# Side-chain chemistry of a minibinder against the 5'-nucleotidase SurE

The chosen site on SurE, a 5'-nucleotidase from Selenomonadaceae, posed a problem of mixed chemistry. Nonpolar side chains on a helix and neighbouring strands lay among loops rich in charged residues, and a 92-residue helical minibinder had to meet both kinds of surface. Every structure and binding outcome described here was computed rather than measured.

Target sequence: MRILISNDDGIQAKGLEALVKAFCARKHTVIVSAPARQQSGMAHALNVGRPLELVRGEELAAKYGIEAWAVDGTPTDSVKLYLEALAEEKPDVVVSGINHGANLATDILYSGTVGAAMEGMLHDIASFAVSMDVDSTISYEEAAEEFATILERVMTAQKASDEPRPVFWNVNFPRAYTLGDDGRPQVVFGRQGKRDYHNAFQKQERTDGRIFYTVAGEIFDTDKSEPTDIYAVEHGYIAVTPLMVDLTDYVAIEKLLDR

Starting binder sequence: MKSKELQEVYEYFFGGGLEEELKKMIDFIAEHEDEFVKVPIKKLRKFAKEKFEEFKEENGLDLSDEEEDELFEVFLLIVELLRMVYNYRKSR

The two are predicted to dock like this:
């Protein structure tokens, strides 16, 4: 397979290199296009009208013999620029990760990790956002191997179809695995929960009289019921949440049709 | 869940135009829904492997080791999707 890898932690992040290593060991064609620097909280942001500097990712290229690019922009910029301006052949898959920090529930709406995968989906490419709990005891290398297994079974399922369809999945690794009786990690599919924050801003008044607010706060989950991604990761499972880019309220429309 | 419904879920995610062998596998999984949705998750992979062996026997499949591993992972994926739909319906 041809796999485009990006992230929001930047091209030098250990989570991204772990994916490169796992996929290269499995004989996939790996391409990296990632932000030159960390780009936290960028969502699906795209730079318009500002030129983006493009630099070769020399360390990854030398170490793994791959095509690699550092982009002076967002995670979305990195994926869009590669797909629309640099690619000679369309990738089979876009993978964004492995992020240092979970992207669960409503937090996905702020995530540049999810935003990069969403850009892949907008190009009709099977796309995955992959994240790990900041306090995880699972190494990035171990998580990359498990994710590679998840990816390969999805691609096998698509090959079984005459008219394959791309998926857009959010994947979160837990703090520690709750292993099955066979000693293997467990994958649980679910829906996004709802996550809010108490004390979302911290005020700081400086000695010069200027007033600052910093985004902070304590997690306050208002929906972490059994079907949710929050529940799955809290129970030590790998959470997989199918996503879509179409924000239409189909539930409301269906209820009106049933009248 | 009816076999047709499970096939529609599979096709929604991965696409249509399925080979007959895959349709038979989906039928088999749907016929055993009650067992697959009630088995504890920690036992799921072992149980799925046992059922996959039954499926292979009933259909006279003779697979290489690689073919078997790949088909089993698709079998397990369909079971996991079945459980997601069951849990979603139960929570509504």
């Amino acid at each position: 397979m041809r796999i485009l890898i990006s992230n929001d932690d930047g091209i030098q992040a250990k989570g991204l290199e772990a994916l490169v290593k796992a996929f290269c060991a499995r004989k996939h064609t790996v391409i990296v296009s990632a932000p030159a620097r960390q780009q936290s909280g960028m969502a699906h942001a795209l730079n318009v009208g500002r030129p983006l500097e493009l630099v070769r990712g020399e360390e990854l290229a030398a170490k793994y013999g791959i095509e690699a690019w550092a982009v002076d922009g967002t995670p979305t910029d990195s994926v869009k620029l590669y797909l629309e301006a640099l690619a000679e052949e369309k990738p089979d898959v876009v993978v964004s990760g492995i992020n240092h920090g979970a992207n669960l529930a409503t937090d996905i709406l702020y995530s540049g990790t999810v935003g990069a995968a969403m850009e892949g989906m907008l190009h009709d490419i099977a796309s995955f956002a992959v994240s790990m709990d900041v306090d995880s005891t699972i190494s990035y290398e171990e998580a990359a191997e498990e994710f590679a297994t998840i990816l390969e079974r999805v691609m096998t399922a698509q090959k079984a179809s005459d008219e394959p369809r791309p998926v857009f999945w959010n994947v979160n690794f837990p703090r520690a695995y709750t292993l099955g009786d066979d000693g293997r990690p467990q994958v649980v599919f679910g829906r996004q929960g709802k996550r809010d924050y108490h004390n979302a801003f911290q005020k700081q008044e400086r000695t010069d009289g200027r007033i600052f607010y910093t985004v902070a706060g304590e997690i306050f989950d208002t929906d972490k019921s059994e079907p949710t991604d929050i529940y799955a990761v809290e129970h030590g499972y790998i959470a997989v949440t199918p996503l879509m880019v179409d924000l239409t309220d189909y539930v409301a429309i269906e209820k009106l049709l049933d009248r | 869940m009816k076999s047709k419904e499970l096939q529609e879920v599979y096709e929604y995610f991965f696409g249509g135009g399925l080979e007959e062998e895959l349709k038979k596998m989906i039928d088999f999984i749907a016929e055993h829904e009650d067992e697959f949705v009630k088995v504890p998750i920690k036992k799921l992979r072992k149980f799925a492997k046992e059922k996959f062996e039954e499926f292979k026997e009933e259909n006279g499949l003779d697979l290489s080791d690689e073919e078997e591993d790949e088909l089993f992972e698709v079998f397990l994926l369909i079971v996991e999707l079945l459980r997601m739909v069951y849990n979603y319906r139960k929570s509504r």

All mutations were in the binder, and residues numbered above 92 belong to the target. Each candidate was compared with the running best, initially the starting design. Because mutations came in threes, their individual effects could only be inferred.

## 1. Positions 44, 45 and 77

In the variant with leucine 44 to isoleucine, arginine 45 to proline and leucine 77 to isoleucine, predicted recognition of the target was poorer. Proline removed the salt bridge to target Asp182 and may have distorted helix 3. In helix 4, Ile77 still touched Arg153 but no longer reached Phe189.

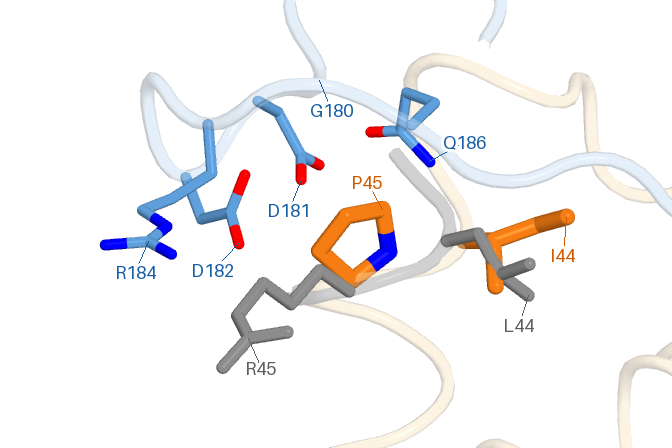
Arginine 45 to proline and leucine 44 to isoleucine near target Asp182, Arg184 and Gln186, with old side chains gray, new ones orange and target residues blue. The close-ups each come from a single predicted structure, whose polar contacts are dashed; the text goes by what most predictions agree on, which may be fewer bonds.

## 2. Positions 13, 14 and 42

The form carrying phenylalanine 13 to tyrosine, phenylalanine 14 to tryptophan and lysine 42 to histidine was predicted to grip far less tightly. Both phenylalanines, in helix 1, had rested against target Val167 and Trp169. Tyr13 kept only Pro242, and Trp14 lost Val154 and Val167, suggesting little room for larger or more polar rings. His42 gave up a salt bridge to Asp181.

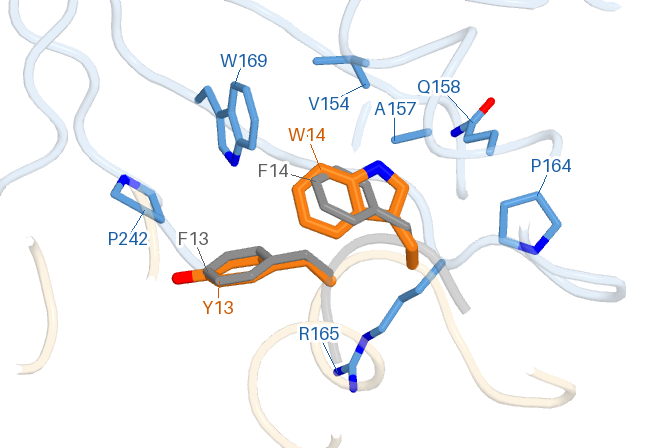
Phenylalanine 14 to tryptophan and phenylalanine 13 to tyrosine near target Ala157, Trp169 and Pro242.

## 3. Positions 12, 80 and 91

The sequence containing tyrosine 12 to phenylalanine, glutamate 80 to serine and serine 91 to alanine bound much more loosely in the model. Positions 12 and 91 kept their contacts. Suspicion therefore fell on Ser80, which, being short and neutral, lost the salt bridge to target Arg153 and the packing against Val187.

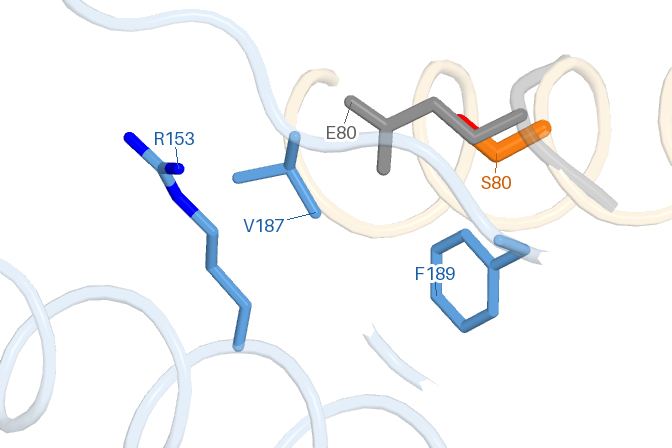
Glutamate 80 to serine near target Arg153, Val187 and Phe189.

## 4. Positions 13, 14 and 74

With phenylalanine 13 to tyrosine, phenylalanine 14 to leucine and valine 74 to tryptophan, computed recognition was far poorer. Tyr13 again held only target Pro242, and Leu14 merely grazed the surface that the ring had covered. Bulky Trp74 exchanged Thr156 for Ala160 on the target helix.

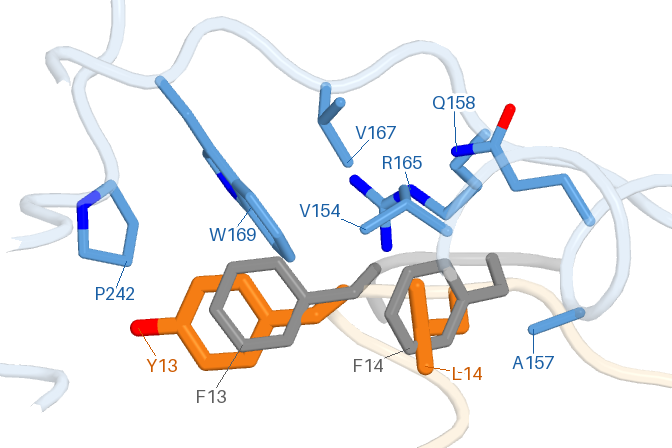
Phenylalanine 14 to leucine and phenylalanine 13 to tyrosine near target Val167, Trp169 and Pro242.

## 5. Positions 18, 19 and 42

The form with leucine 18 to isoleucine, glutamate 19 to glutamine and lysine 42 to histidine was expected to grip about as tightly. In the loop after helix 1, Ile18 preserved packing against target Ser161, and Gln19 added a backbone hydrogen bond to Ala160. His42 kept only its backbone bond to Asp181, so that salt bridge appeared dispensable.

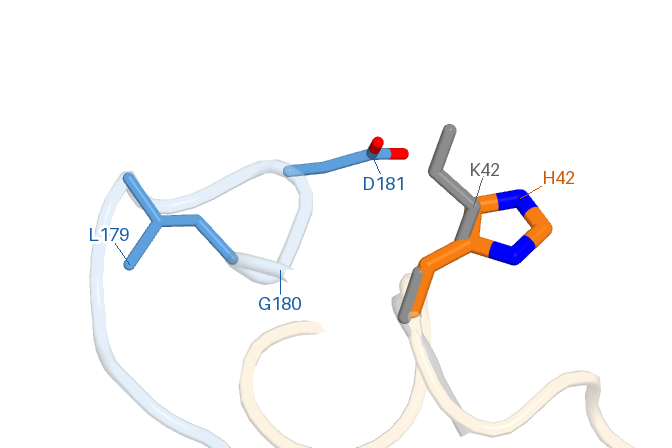
Lysine 42 to histidine near target Gly180 and Asp181.

## 6. Positions 12, 44 and 84

The sequence containing tyrosine 12 to lysine, leucine 44 to phenylalanine and methionine 84 to arginine was predicted to bind far more loosely. Arg84 hydrogen-bonded to the backbone of target Phe189 but abandoned Pro242, and its charge probably suited this nonpolar patch poorly. Contacts at positions 12 and 44 were unchanged.

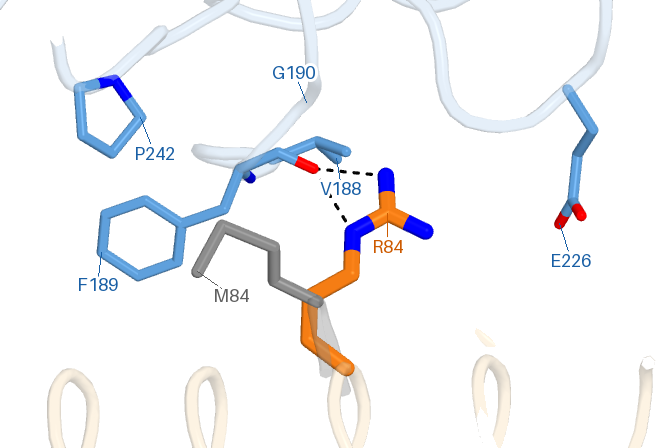
Methionine 84 to arginine near target Phe189 and Pro242.

## 7. Positions 18, 44 and 80

In the variant combining leucine 18 to aspartate, leucine 44 to glycine and glutamate 80 to tryptophan, modelled recognition was much poorer. Trp80 packed against target Arg153, Val187 and Phe189 but, like serine, could form no salt bridge. Asp18 lost Ser161, and glycine may have destabilised helix 3.

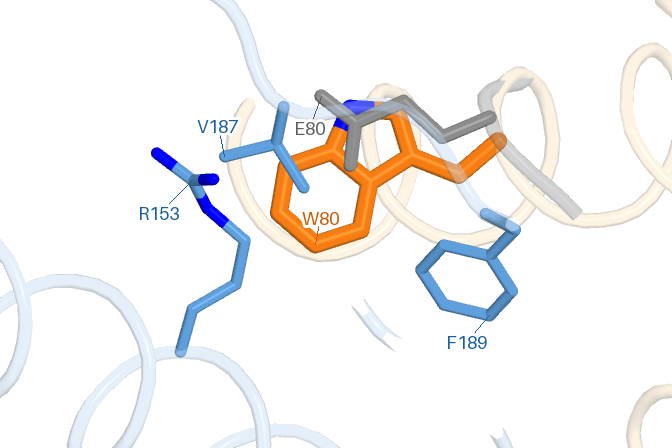
Glutamate 80 to tryptophan near target Arg153, Val187 and Phe189.

## 8. Positions 17, 22 and 42

The form bearing glycine 17 to alanine, leucine 22 to proline and lysine 42 to leucine gripped less tightly in the prediction. Pro22 gained packing against target Ala160, and Leu42 traded its salt bridge for Thr178 and Gly180. Proline in helix 2 or alanine in the loop may have strained the backbone, since Gly16 lost its bond to Asp162.

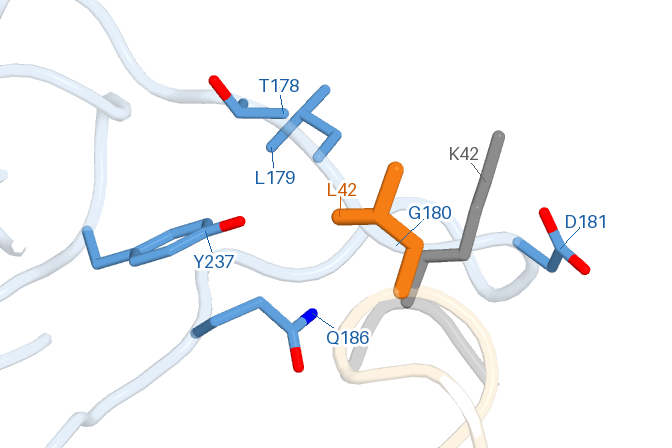
Lysine 42 to leucine near target Thr178, Gly180 and Asp181.

## 9. Positions 42, 81 and 87

The sequence containing lysine 42 to histidine, leucine 81 to methionine and asparagine 87 to histidine was computed to bind more loosely. His42 had been tolerated in candidate 5, and position 87 hardly met the target. The likelier cause was flexible Met81, which lost leucine's contact with Phe189.

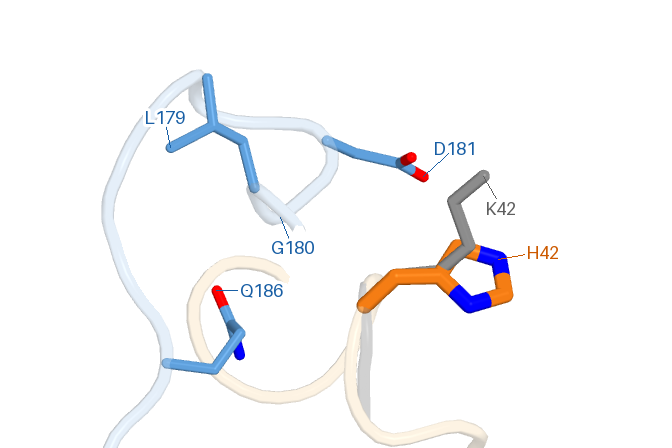
Lysine 42 to histidine near target Asp181 and Gln186.

## 10. Positions 45, 74 and 87

With arginine 45 to glutamate, valine 74 to isoleucine and asparagine 87 to glutamine, predicted recognition was poorer. Ile74 kept valine's contacts and Gln87 remained peripheral. Glu45, however, put a negative charge beside target Asp182, presumably turning attraction into repulsion.

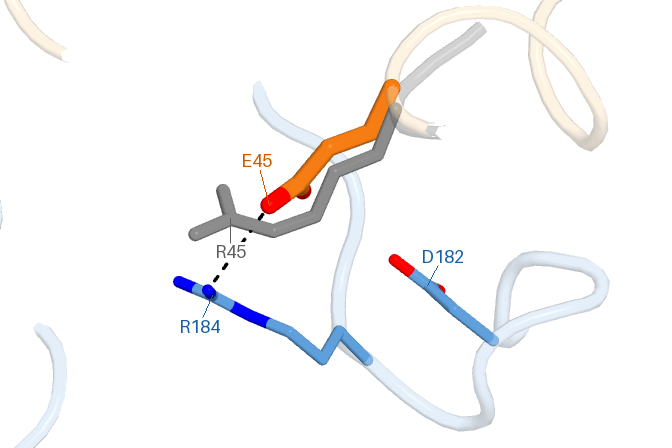
Arginine 45 to glutamate near target Asp182 and Arg184.

## 11. Positions 13, 41 and 81

The form with phenylalanine 13 to asparagine, isoleucine 41 to threonine and leucine 81 to lysine was modelled as gripping far less tightly. Small, polar Asn13 lost all of the ring's packing, and Lys81 brought a charge against target Phe189, both plausible penalties. Thr41, in helix 3, retained Gln186 and Tyr237.

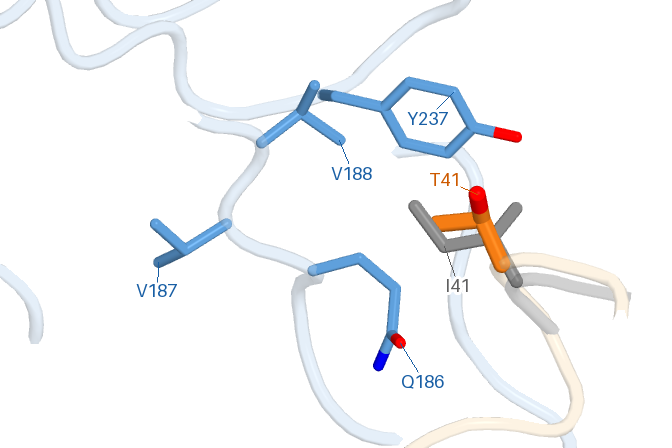
Isoleucine 41 to threonine near target Gln186 and Tyr237.

## 12. Positions 12, 16 and 41

The sequence containing tyrosine 12 to threonine, glycine 16 to proline and isoleucine 41 to glutamine bound with essentially unchanged predicted tightness. Thr12 kept the backbone bond to target Arg165. Pro16 exchanged a bond to Ser161 for bonding and packing with Glu163, while Gln41 hydrogen-bonded to Gln186 and reached Val188. Phe13's loss of Val167 and Trp169 may have offset these gains.

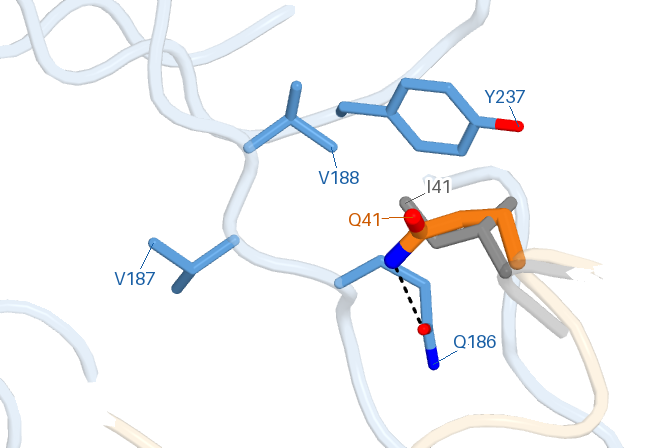
Isoleucine 41 to glutamine near target Gln186, Val188 and Tyr237.

## 13. Positions 14, 22 and 87

In the variant with phenylalanine 14 to leucine, leucine 22 to valine and asparagine 87 to tyrosine, computed recognition was poorer. Leu14 kept the backbone bond to target Arg165 but none of the packing, again suggesting a need for the flat ring. The other two positions stayed at the margin of the interface.

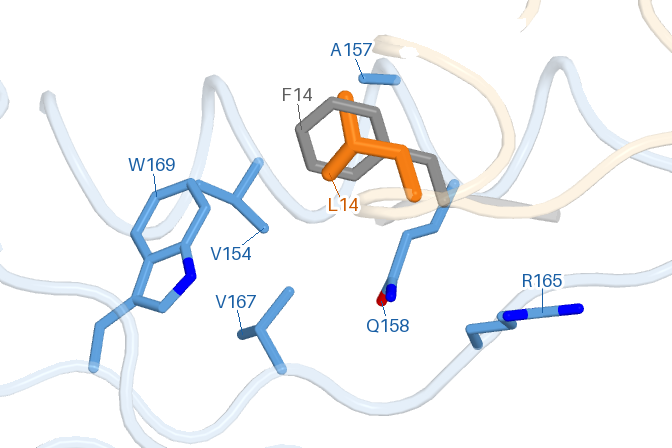
Phenylalanine 14 to leucine near target Ala157, Arg165 and Trp169.

## 14. Positions 14, 16 and 42

The form carrying phenylalanine 14 to histidine, glycine 16 to glutamine and lysine 42 to glutamine was predicted to grip much less tightly. His14 hydrogen-bonded to target Ala157 and Ser161 but left Val154, Val167 and Trp169, so a polar ring seemed a poor substitute. Gln16 lost both of glycine's backbone bonds, while Gln42 kept the one to Asp181.

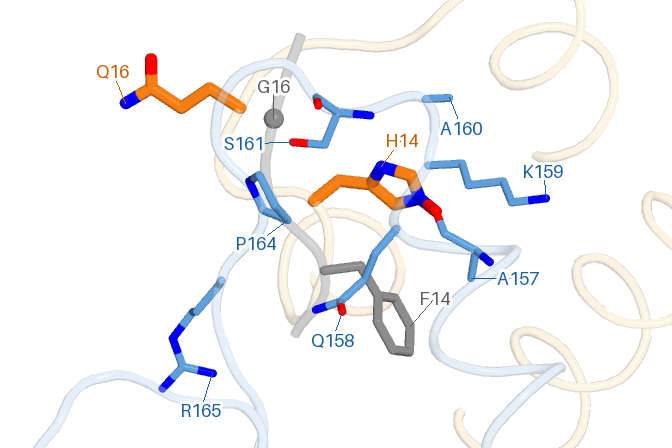
Phenylalanine 14 to histidine and glycine 16 to glutamine near target Ala157, Gln158 and Ser161.

## 15. Positions 16, 41 and 91

The sequence containing glycine 16 to proline, isoleucine 41 to glutamine and serine 91 to asparagine bound more tightly in the model and became the running best. Pro16 again engaged target Asp162 and Glu163, perhaps stiffening the binder loop, and the Gln41 amide again bonded to Gln186. Asn91, like serine, touched Pro227. Unlike candidate 12, this design retained Tyr12 and all of Phe13's packing, which may explain the difference.

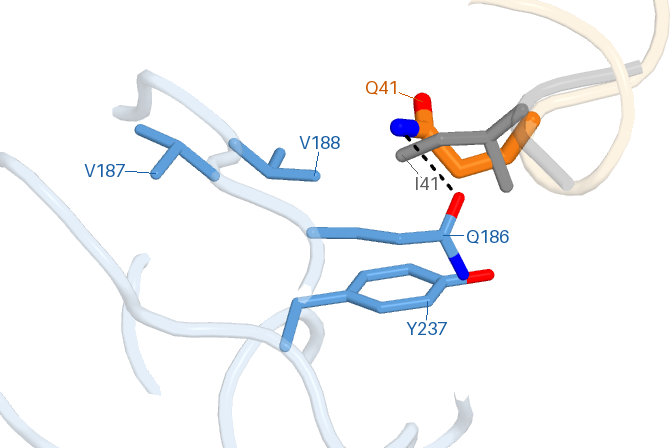
Isoleucine 41 to glutamine near target Gln186, Val188 and Tyr237.

## 16. Positions 13, 22 and 41

With phenylalanine 13 to tryptophan, leucine 22 to methionine and glutamine 41 to isoleucine, predicted recognition was poorer than for candidate 15. Trp13, like tyrosine, held only target Pro242. Ile41 bonded to Gln186 only through its backbone and lost Val188. Met22's new contact with Ala160 apparently did not compensate.

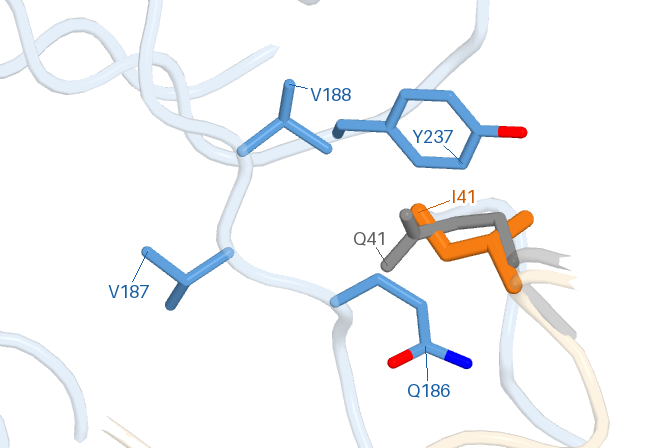
Glutamine 41 to isoleucine near target Gln186, Val188 and Tyr237.

## 17. Positions 19, 42 and 88

The form with glutamate 19 to asparagine, lysine 42 to threonine and tyrosine 88 to glutamine was expected to grip more tightly than candidate 15 and replaced it as the running best. In helix 4, Tyr88 had only packed against target Arg191. Gln88 added hydrogen bonds to that residue and to the Pro227 backbone, the most plausible source of the gain. Thr42 preserved the backbone bond to Asp181, while Asn19 largely withdrew from Ala160.

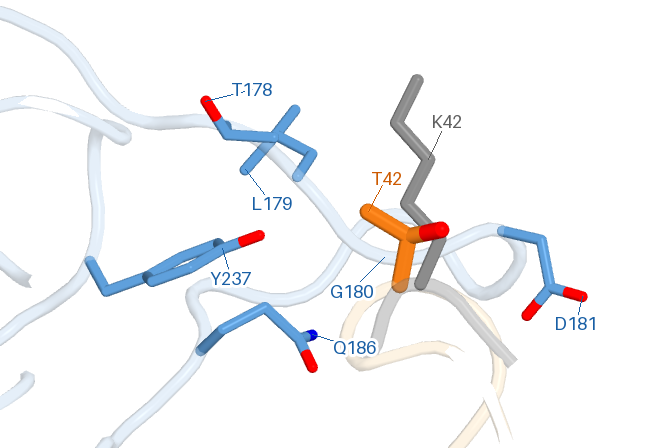
Lysine 42 to threonine near target Gly180 and Asp181.

## What the predictions favored

Candidate 17 was the best design overall, with a confidently predicted interface. It carried forward Pro16, Gln41 and Asn91 from candidate 15 and added Asn19, Thr42 and Gln88.

Final binder sequence: MKSKELQEVYEYFFGPGLNEELKKMIDFIAEHEDEFVKVPQTKLRKFAKEKFEEFKEENGLDLSDEEEDELFEVFLLIVELLRMVYNQRKNR

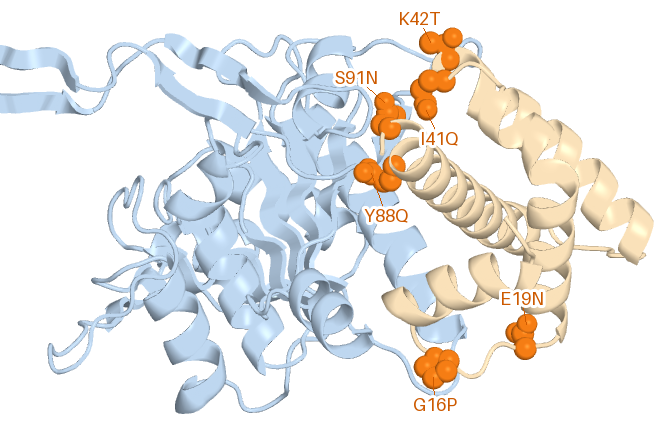
The final complex, with the target pale blue, the binder pale orange and side chains that differ from the start as orange spheres.

The predictions favored a nonpolar centre, with phenylalanine at binder positions 13 and 14 against target Val167 and Trp169, and Leu77, Leu81 and Met84 around target Phe189. Around it they favored complementary charges, Glu80 facing Arg153 and Arg45 facing Asp182. At the polar rim they favored glutamines at 41 and 88, bonding to Gln186 and Arg191, and proline at 16 beside the target's acidic loop, although none was tested alone. Position 42 appeared to need only its backbone bond.

Predicted binding fell in every candidate that replaced either central phenylalanine, put a charge at 81 or 84, removed the charge pair at 45 or 80, or introduced proline or glycine into a helix, so these were the changes to avoid.